User: What surface of the target does this minibinder cover? The target is a DUF4162 domain-containing protein from Bacteroidia, possibly a single domain of it.

Target sequence: MDEANLCDRIALIQDGAFMKIDTPENIVAAYDQELWAVKSDDMSKLLKDLRANQEVRSCFAFGDTHHITVGKITPLALEAYLKEKGHSDMSIIPIKAGIEDCFMELSEAS

Starting binder sequence: GEVELKPPPDFYIVKINERVIEKGKLRVIVYELYKDKDGDNFLARIMVVVDKDGKILGVRVSPYSSKEYKISAKVENNEVVITVEKIDKNQ

Here is the predicted structure of the unmutated complex.
């Protein structure tokens, strides 16, 4: 069984009121947060530095980028913060959530 | 249902997220693999899907583009076996 196919069957649980099994397109369409893909010259340090910034609400590694959600910080301000931390070759790009992003934003059930 | 992960010696696993989905039928557990004990030198994100009886249904590895290590994982005897291979930069 392919792990990606199992993730496609993830149901959204919101405040315990509903459990829904849906297509990946419908689950992704319910995702309502702005998501950024972030890269730098040092991806391991980047993960730590992003998680240390209080304006970064979530940060998860996703292949060759990190996917973050933010509070009120702008891309320019985030770039300045990362430059101060010693990062170069930075990229901060708004992206659409995939099914794994939707899972990462669900609250822990146990 | 505890999940057993078998990284090589001197690599460290941290559980960072866990979800119960499909009305309690599935657990999705997310781990991070590090080279260093203090959370330095991140290597991979590992997602494991487990049924209600503790059977591992699948594992997915999402490494960043490391120039030093190739990380893979598979399920053997209901355990997640993690393989870390150092990439040879001199061909």
């Amino acid at each position: 069984m392919d792990e990606a196919n199992l993730c496609d069957r993830i149901a959204l649980i919101q405040d315990g009121a509903f459990m829904k099994i849906d297509t990946p397109e419908n689950i992704v369409a319910a995702y309502d947060q702005e998501l950024w893909a972030v890269k730098s010259d040092d991806m391991s340090k980047l993960l730590k530095d992003l998680r240390a910034n209080q304006e970064v609400r979530s940060c998860f590694a996703f292949g060759d980028t990190h996917h973050i959600t933010v509070g009120k910080i702008t891309p320019l301000a985030l770039e300045a913060y990362l430059k101060e931390k010693g990062h170069s070759d930075m990229s901060i790009i708004p992206i659409k959530a995939g099914i794994e992003d939707c899972f990462m934003e669900l609250s822990e059930a146990s | 249902g505890e999940v057993e992960l078998k990284p090589p010696p001197d690599f460290y696993i941290v559980k960072i997220n866990e979800r119960v989905i499909e009305k309690g039928k599935l657990r999705v557990i997310v781990y991070e693999l590090y080279k260093d004990k203090d959370g330095d030198n991140f290597l991979a994100r590992i997602m494991v899907v487990v049924d209600k009886d503790g059977k591992i249904l699948g594992v997915r590895v999402s490494p960043y583009s490391s120039k030093e290590y190739k990380i893979s994982a598979k399920v053997e005897n209901n355990e997640v076996v993690i393989t870390v291979e150092k990439i040879d930069k001199n061909q």

Advisor: The binder lays its strands and loops across the target's strand from Phe60 to Phe62 and two helices, one bearing Ser44, Leu47, Lys48 and Arg51, the other Glu100 and Met104. Nonpolar contacts are accompanied by salt bridges, from binder Glu32 to Arg51, binder Asp40 to Lys48, and binder Arg45 and Arg60 to Glu100. All structures and outcomes here are computed predictions about the interface, not measurements.

User: What happens on mutating the binder's valine 28 to isoleucine and arginine 60 to tyrosine?

Advisor: This design comes out behind the starting sequence in the prediction. Binder Val28 only grazes target Phe103, whereas Arg60 lies against target Glu100 and pairs with its charge. Tyrosine cannot make that salt bridge, a plausible cost, but the design has no reliable pose and the mutations are not separated.

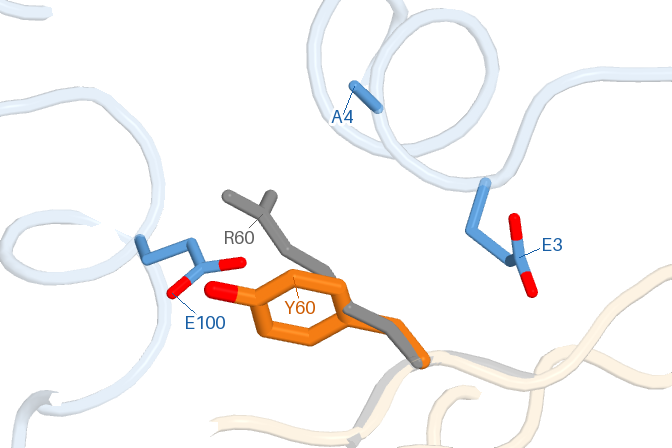
Arginine 60 to tyrosine is overlaid on the earlier pose, with the old side chain gray, the new one orange, and target Glu3, Ala4 and Glu100 blue. Throughout, dashed lines are the polar contacts of just the one model drawn; the text goes by what most predictions agree on, which may be fewer bonds.

User: And serine 62 to leucine?

Advisor: It is predicted to destabilize the complex. Binder Ser62, on the fourth strand, sits just within reach of target Ala61, Phe62 and Gly63. The mutant cannot be placed with confidence, but leucine may be too bulky for a spot so near the target's backbone.

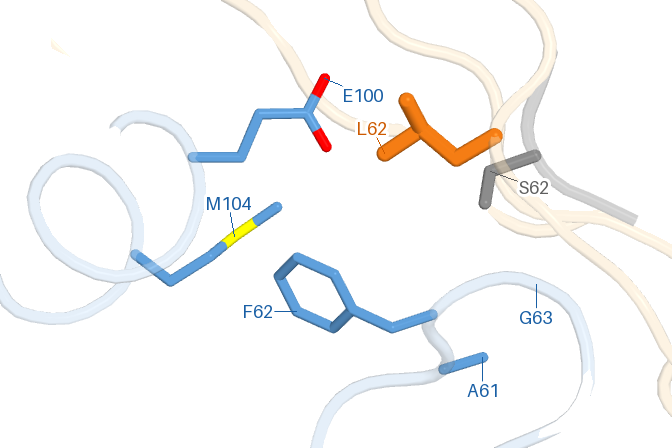
Serine 62 to leucine is overlaid on the earlier pose near target Ala61, Phe62 and Gly63.

User: What about glutamate 18 to glutamine with tyrosine 34 to phenylalanine?

Advisor: The pair is predicted to be harmful. Binder Glu18 has no lasting target contact, and Tyr34 only brushes target Leu47 and Arg51. The mutations remove a charge and a hydroxyl and leave the pose uncertain; such light contacts do not explain the result.

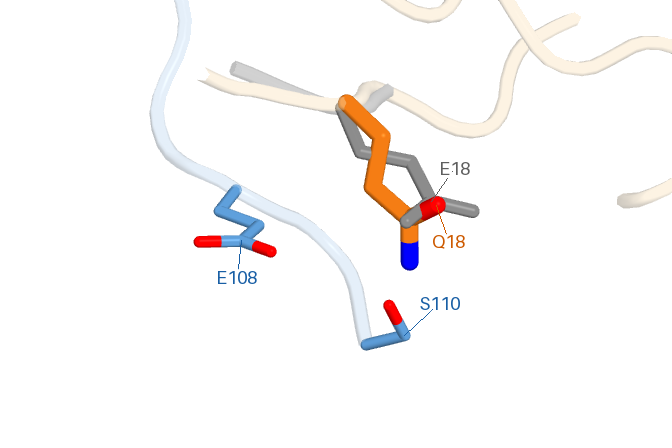
Glutamate 18 to glutamine is overlaid on the earlier pose with target Glu108 and Ser110.

User: How do aspartate 40 to glutamate and valine 59 to isoleucine fare?

Advisor: They come out behind in the prediction. Binder Asp40 forms a salt bridge from its loop to target Lys48, while Val59 has no regular partner. Glutamate keeps the charge but carries it farther out, which might spoil the geometry, though there is no trustworthy pose to confirm it.

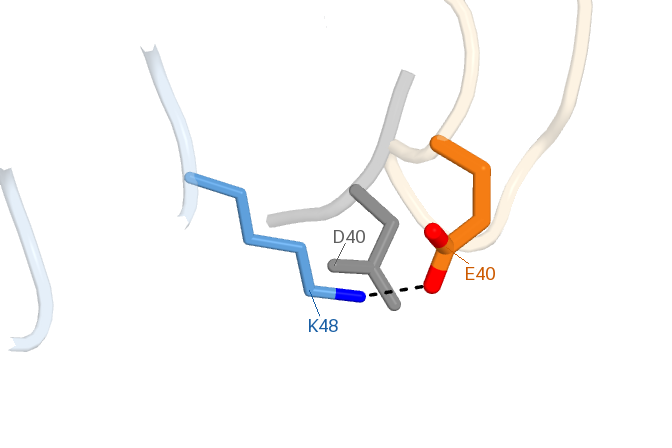
Aspartate 40 to glutamate is shown with target Lys48.

User: What of phenylalanine 42 to valine plus serine 65 to aspartate?

Advisor: Together they are predicted to destabilize the complex. Binder Phe42 nestles against target Ser44, Leu47 and Ala61, with a backbone hydrogen bond to Ser44, while binder Ser65 makes no persistent contact. The new placement is unresolved, but valine probably cannot fill the space of the aromatic ring.

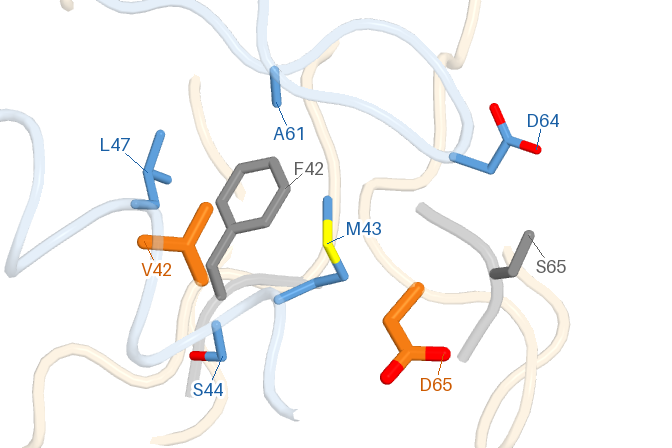
Phenylalanine 42 to valine and serine 65 to aspartate are overlaid on the earlier pose with target Ser44, Leu47, Ala61 and Asp64.

User: And isoleucine 16 to valine with arginine 19 to lysine?

Advisor: The prediction puts this design behind. On the binder's first strand, Ile16 rests on target Phe60, and Arg19 lies against target Leu106 and hydrogen bonds to its backbone. Valine offers less nonpolar surface, and lysine has fewer hydrogen bond donors. Without a dependable pose, either could be responsible.

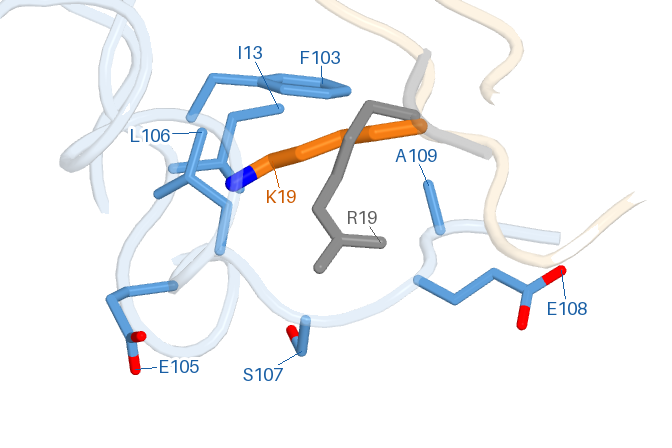
Arginine 19 to lysine is overlaid on the earlier pose near target Glu105, Leu106 and Ser107.

User: What if glutamate 18 to glutamine comes with valine 20 to tyrosine?

Advisor: That is predicted to be harmful, so the starting binder remains the parent sequence. Neither first-strand residue touches the target consistently, and the mutant has no clear placement, so contacts give no explanation.

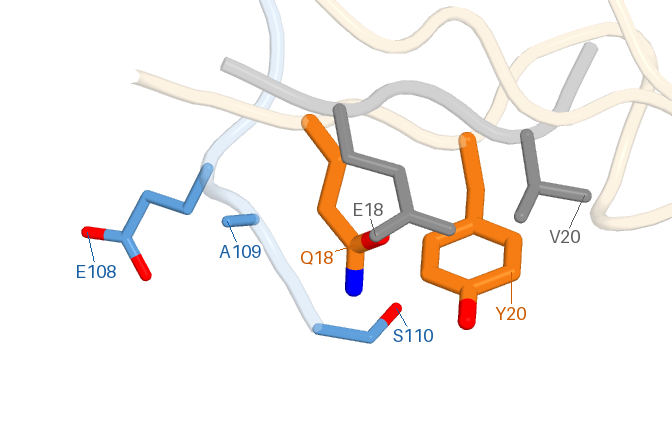
Glutamate 18 to glutamine and valine 20 to tyrosine appear with target Glu108, Ala109 and Ser110.

User: What about glycine 39 to glutamine and valine 49 to isoleucine?

Advisor: This design comes out far ahead in the prediction and becomes the parent sequence. Neither old residue has a stable contact. Now binder Gln39 makes a backbone hydrogen bond from its loop to target Lys48, and Ile49, on the third strand, meets target Ile13, perhaps through its extra carbon. The binder also shifts, and its Asn41 loses a backbone hydrogen bond to target Ser44. Neither mutation can take the credit alone.

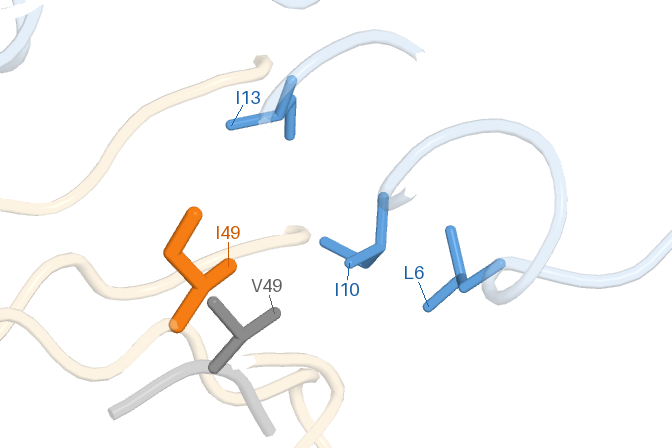
Valine 49 to isoleucine is shown with target Leu6, Ile10 and Ile13.

User: How about glutamate 18 to arginine and serine 65 to arginine?

Advisor: They are predicted to destabilize the complex relative to the new parent sequence. Binder Glu18 has no firm contact, Ser65 skims target Gly63 and Asp64, and neither arginine finds a partner. The binder moves, parting its Asn17 from target Phe60, its Arg19 from the backbone of target Met104, and its Ile49 from target Ile13. The cost may therefore be indirect.

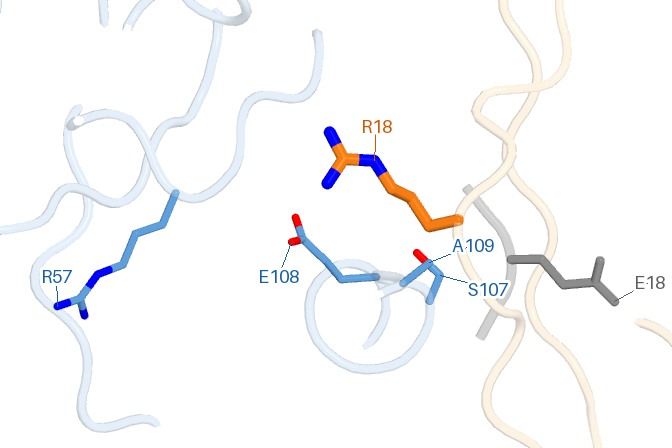
Glutamate 18 to arginine appears with target Arg57, Ser107 and Glu108, with the old binder overlaid on the new pose.

User: And leucine 26 to arginine with serine 62 to asparagine?

Advisor: This design falls far behind in the prediction. Binder Leu26 sits against target Leu6, whereas Arg26 only grazes target Lys20, a like charge. Binder Asn62 keeps serine's hydrogen bond to the backbone of target Gly63 and adds contact with Phe62. Elsewhere, binder Arg19 settles against target Met104 and binder Ile49 leaves target Ile13. Putting a charge at a nonpolar contact seems the likelier cause.

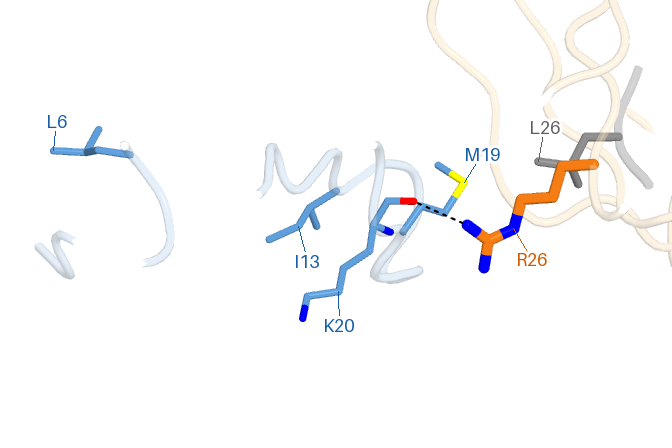
Leucine 26 to arginine is shown with target Leu6, Ile13 and Lys20.

User: What do tyrosine 34 to phenylalanine and isoleucine 49 to valine do?

Advisor: They are predicted to be very harmful. Binder Tyr34 lightly touches target Leu47 and Arg51, Ile49 leans on target Ile13, and the mutant has no convincing pose. Shortening residue 49 may sacrifice useful packing, but both designs carrying Phe34 lose ground, so the hydroxyl could matter too.

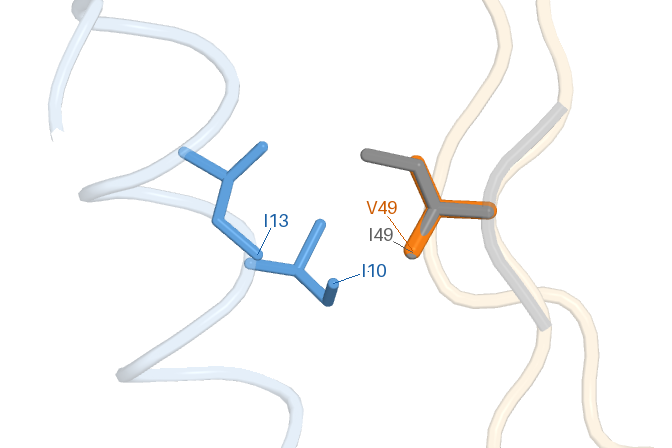
Isoleucine 49 to valine is overlaid on the earlier pose near target Ile10 and Ile13.

User: What about aspartate 40 to asparagine alone?

Advisor: It is predicted to be harmless, about level with the parent sequence, and is not carried forward. Binder Asn40 replaces the salt bridge to target Lys48 with a hydrogen bond and adds a backbone hydrogen bond to Ser44. As the pose shifts, binder Val28 gains target Phe103 and binder Ile49 loses target Ile13. The charge appears dispensable when other contacts compensate.

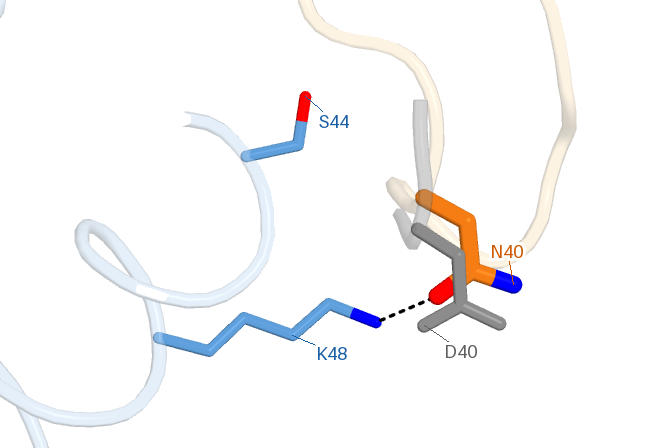
Aspartate 40 to asparagine is shown with target Ser44 and Lys48.

User: And arginine 19 to tyrosine?

Advisor: This mutation is predicted to destabilize the complex greatly. In the parent sequence, binder Arg19 hydrogen bonds to the backbone of target Met104 and lies against Ser107. Arginine's long, positive side chain suits the exposed carbonyls at a helix end. A stiff, neutral tyrosine probably cannot substitute, although its own contacts are uncertain.

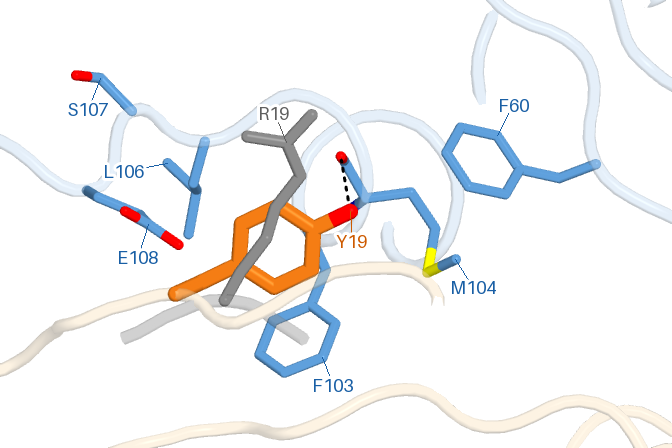
Arginine 19 to tyrosine is shown with target Met104, Leu106 and Ser107.

User: How does glutamate 22 to glycine fare?

Advisor: It is predicted to be helpful and joins the parent sequence. Binder Glu22 gives up a salt bridge to target Arg9, and Gly22 merely brushes target Ile21. The binder repositions, however, so that its Val28 and Ile49 both press on target Phe103, with Ile49 leaving Ile13. Glycine's flexibility in this loop may permit packing worth more than the lost charge pair.

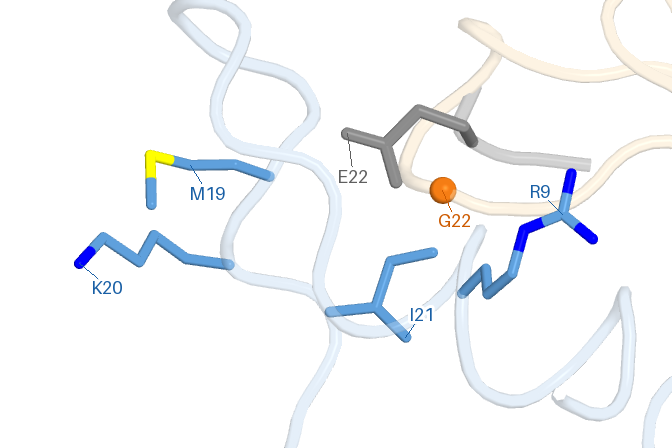
Glutamate 22 to glycine is shown with target Arg9 and Ile21.

User: What about glycine 58 to isoleucine with valine 59 to methionine?

Advisor: The pair is predicted to stabilize the complex, and both are carried forward. The old fourth-strand residues scarcely reach target Leu6. Binder Ile58 now covers target Leu6, Ile10 and Ile13, a nonpolar helix face, while Met59 has no lasting contact. Binder Leu57 also meets Ile13, and binder Asp40 and Ser65 gain hydrogen bonds to target Ser44 and Asp64, respectively, although binder Arg60 loses its packing against target Glu100. Ile58 looks like the main contributor, but no design isolates it.

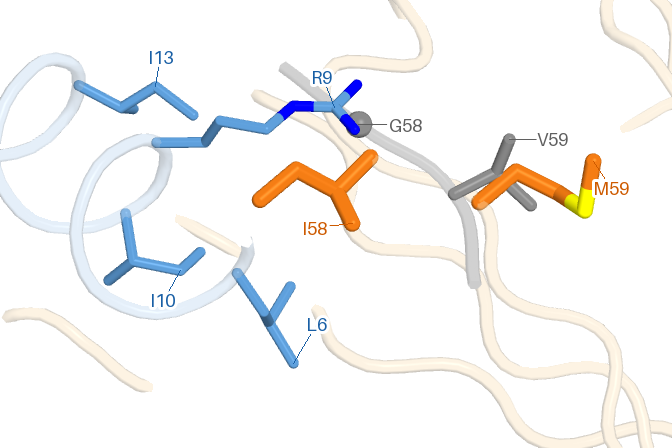
Glycine 58 to isoleucine and valine 59 to methionine appear with target Leu6, Ile10 and Ile13.

User: And arginine 45 to glutamate with tyrosine 64 to glutamine?

Advisor: In the prediction, this design comes out far behind the parent sequence. Binder Arg45 pairs with target Glu100 and lies against Ala61 and Met104. Glu45 pairs with target Arg51 instead and touches Phe60 and Ala61, keeping the hydrogen bond to Ala61's backbone. Binder Tyr64 rests on target Met43 and Asp64, whereas Gln64 only skims Met43 and Gly63. In the shifted pose, binder Asn17 and Arg19 gain hydrogen bonds around target Glu108, but Arg19 loses contacts with Met104 and Glu105. Both the charge reversal and the lost ring could contribute.

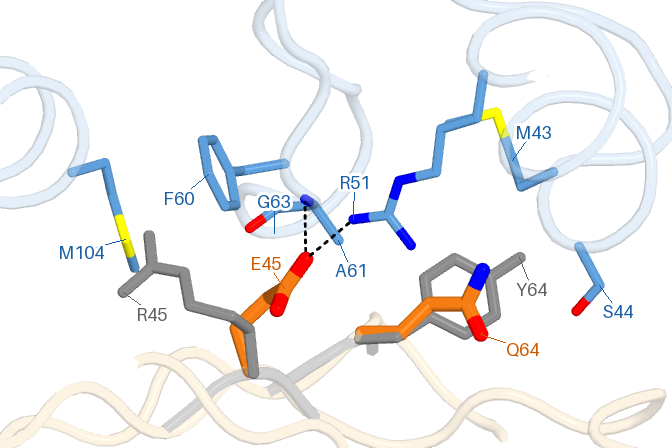
Arginine 45 to glutamate and tyrosine 64 to glutamine appear with target Met43, Arg51, Phe60 and Ala61, with the old binder overlaid on the new pose.

User: Which design is best overall?

Advisor: The one combining glutamate 22 to glycine, glycine 39 to glutamine, valine 49 to isoleucine, glycine 58 to isoleucine and valine 59 to methionine. It comes out far ahead of the start in the prediction, with a confidently modelled interface.

Final binder sequence: GEVELKPPPDFYIVKINERVIGKGKLRVIVYELYKDKDQDNFLARIMVIVDKDGKILIMRVSPYSSKEYKISAKVENNEVVITVEKIDKNQ

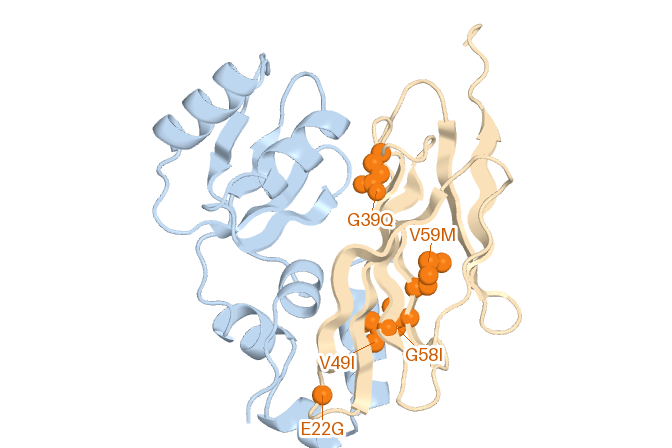
The whole final complex shows the target in pale blue and the binder in pale orange, with mutated side chains as orange spheres.

User: What does this target want from a binder?

Advisor: The predictions favor nonpolar side chains over its nonpolar patches: binder Ile58 on target Leu6, Ile10 and Ile13, and binder Val28, Met47 and Ile49 on target Phe103. They also favor keeping aromatic rings, with binder Phe42 by target Leu47 and Ala61, and binder Tyr64 by target Met43.

Among polar positions, they favor binder Arg19 at the backbone of target Met104 to Leu106, binder Arg45 and Arg60 at target Glu100, and aspartate or asparagine at binder position 40 for target Lys48. Binder position 22 does well as glycine, and 62 as a small polar residue.

They argue against tyrosine at binder position 19 and leucine at 62. Less certainly, since those mutations come in pairs, they disfavor removing the arginines facing target Glu100, trimming the binder's nonpolar contacts, or replacing its Leu26 with a positive charge.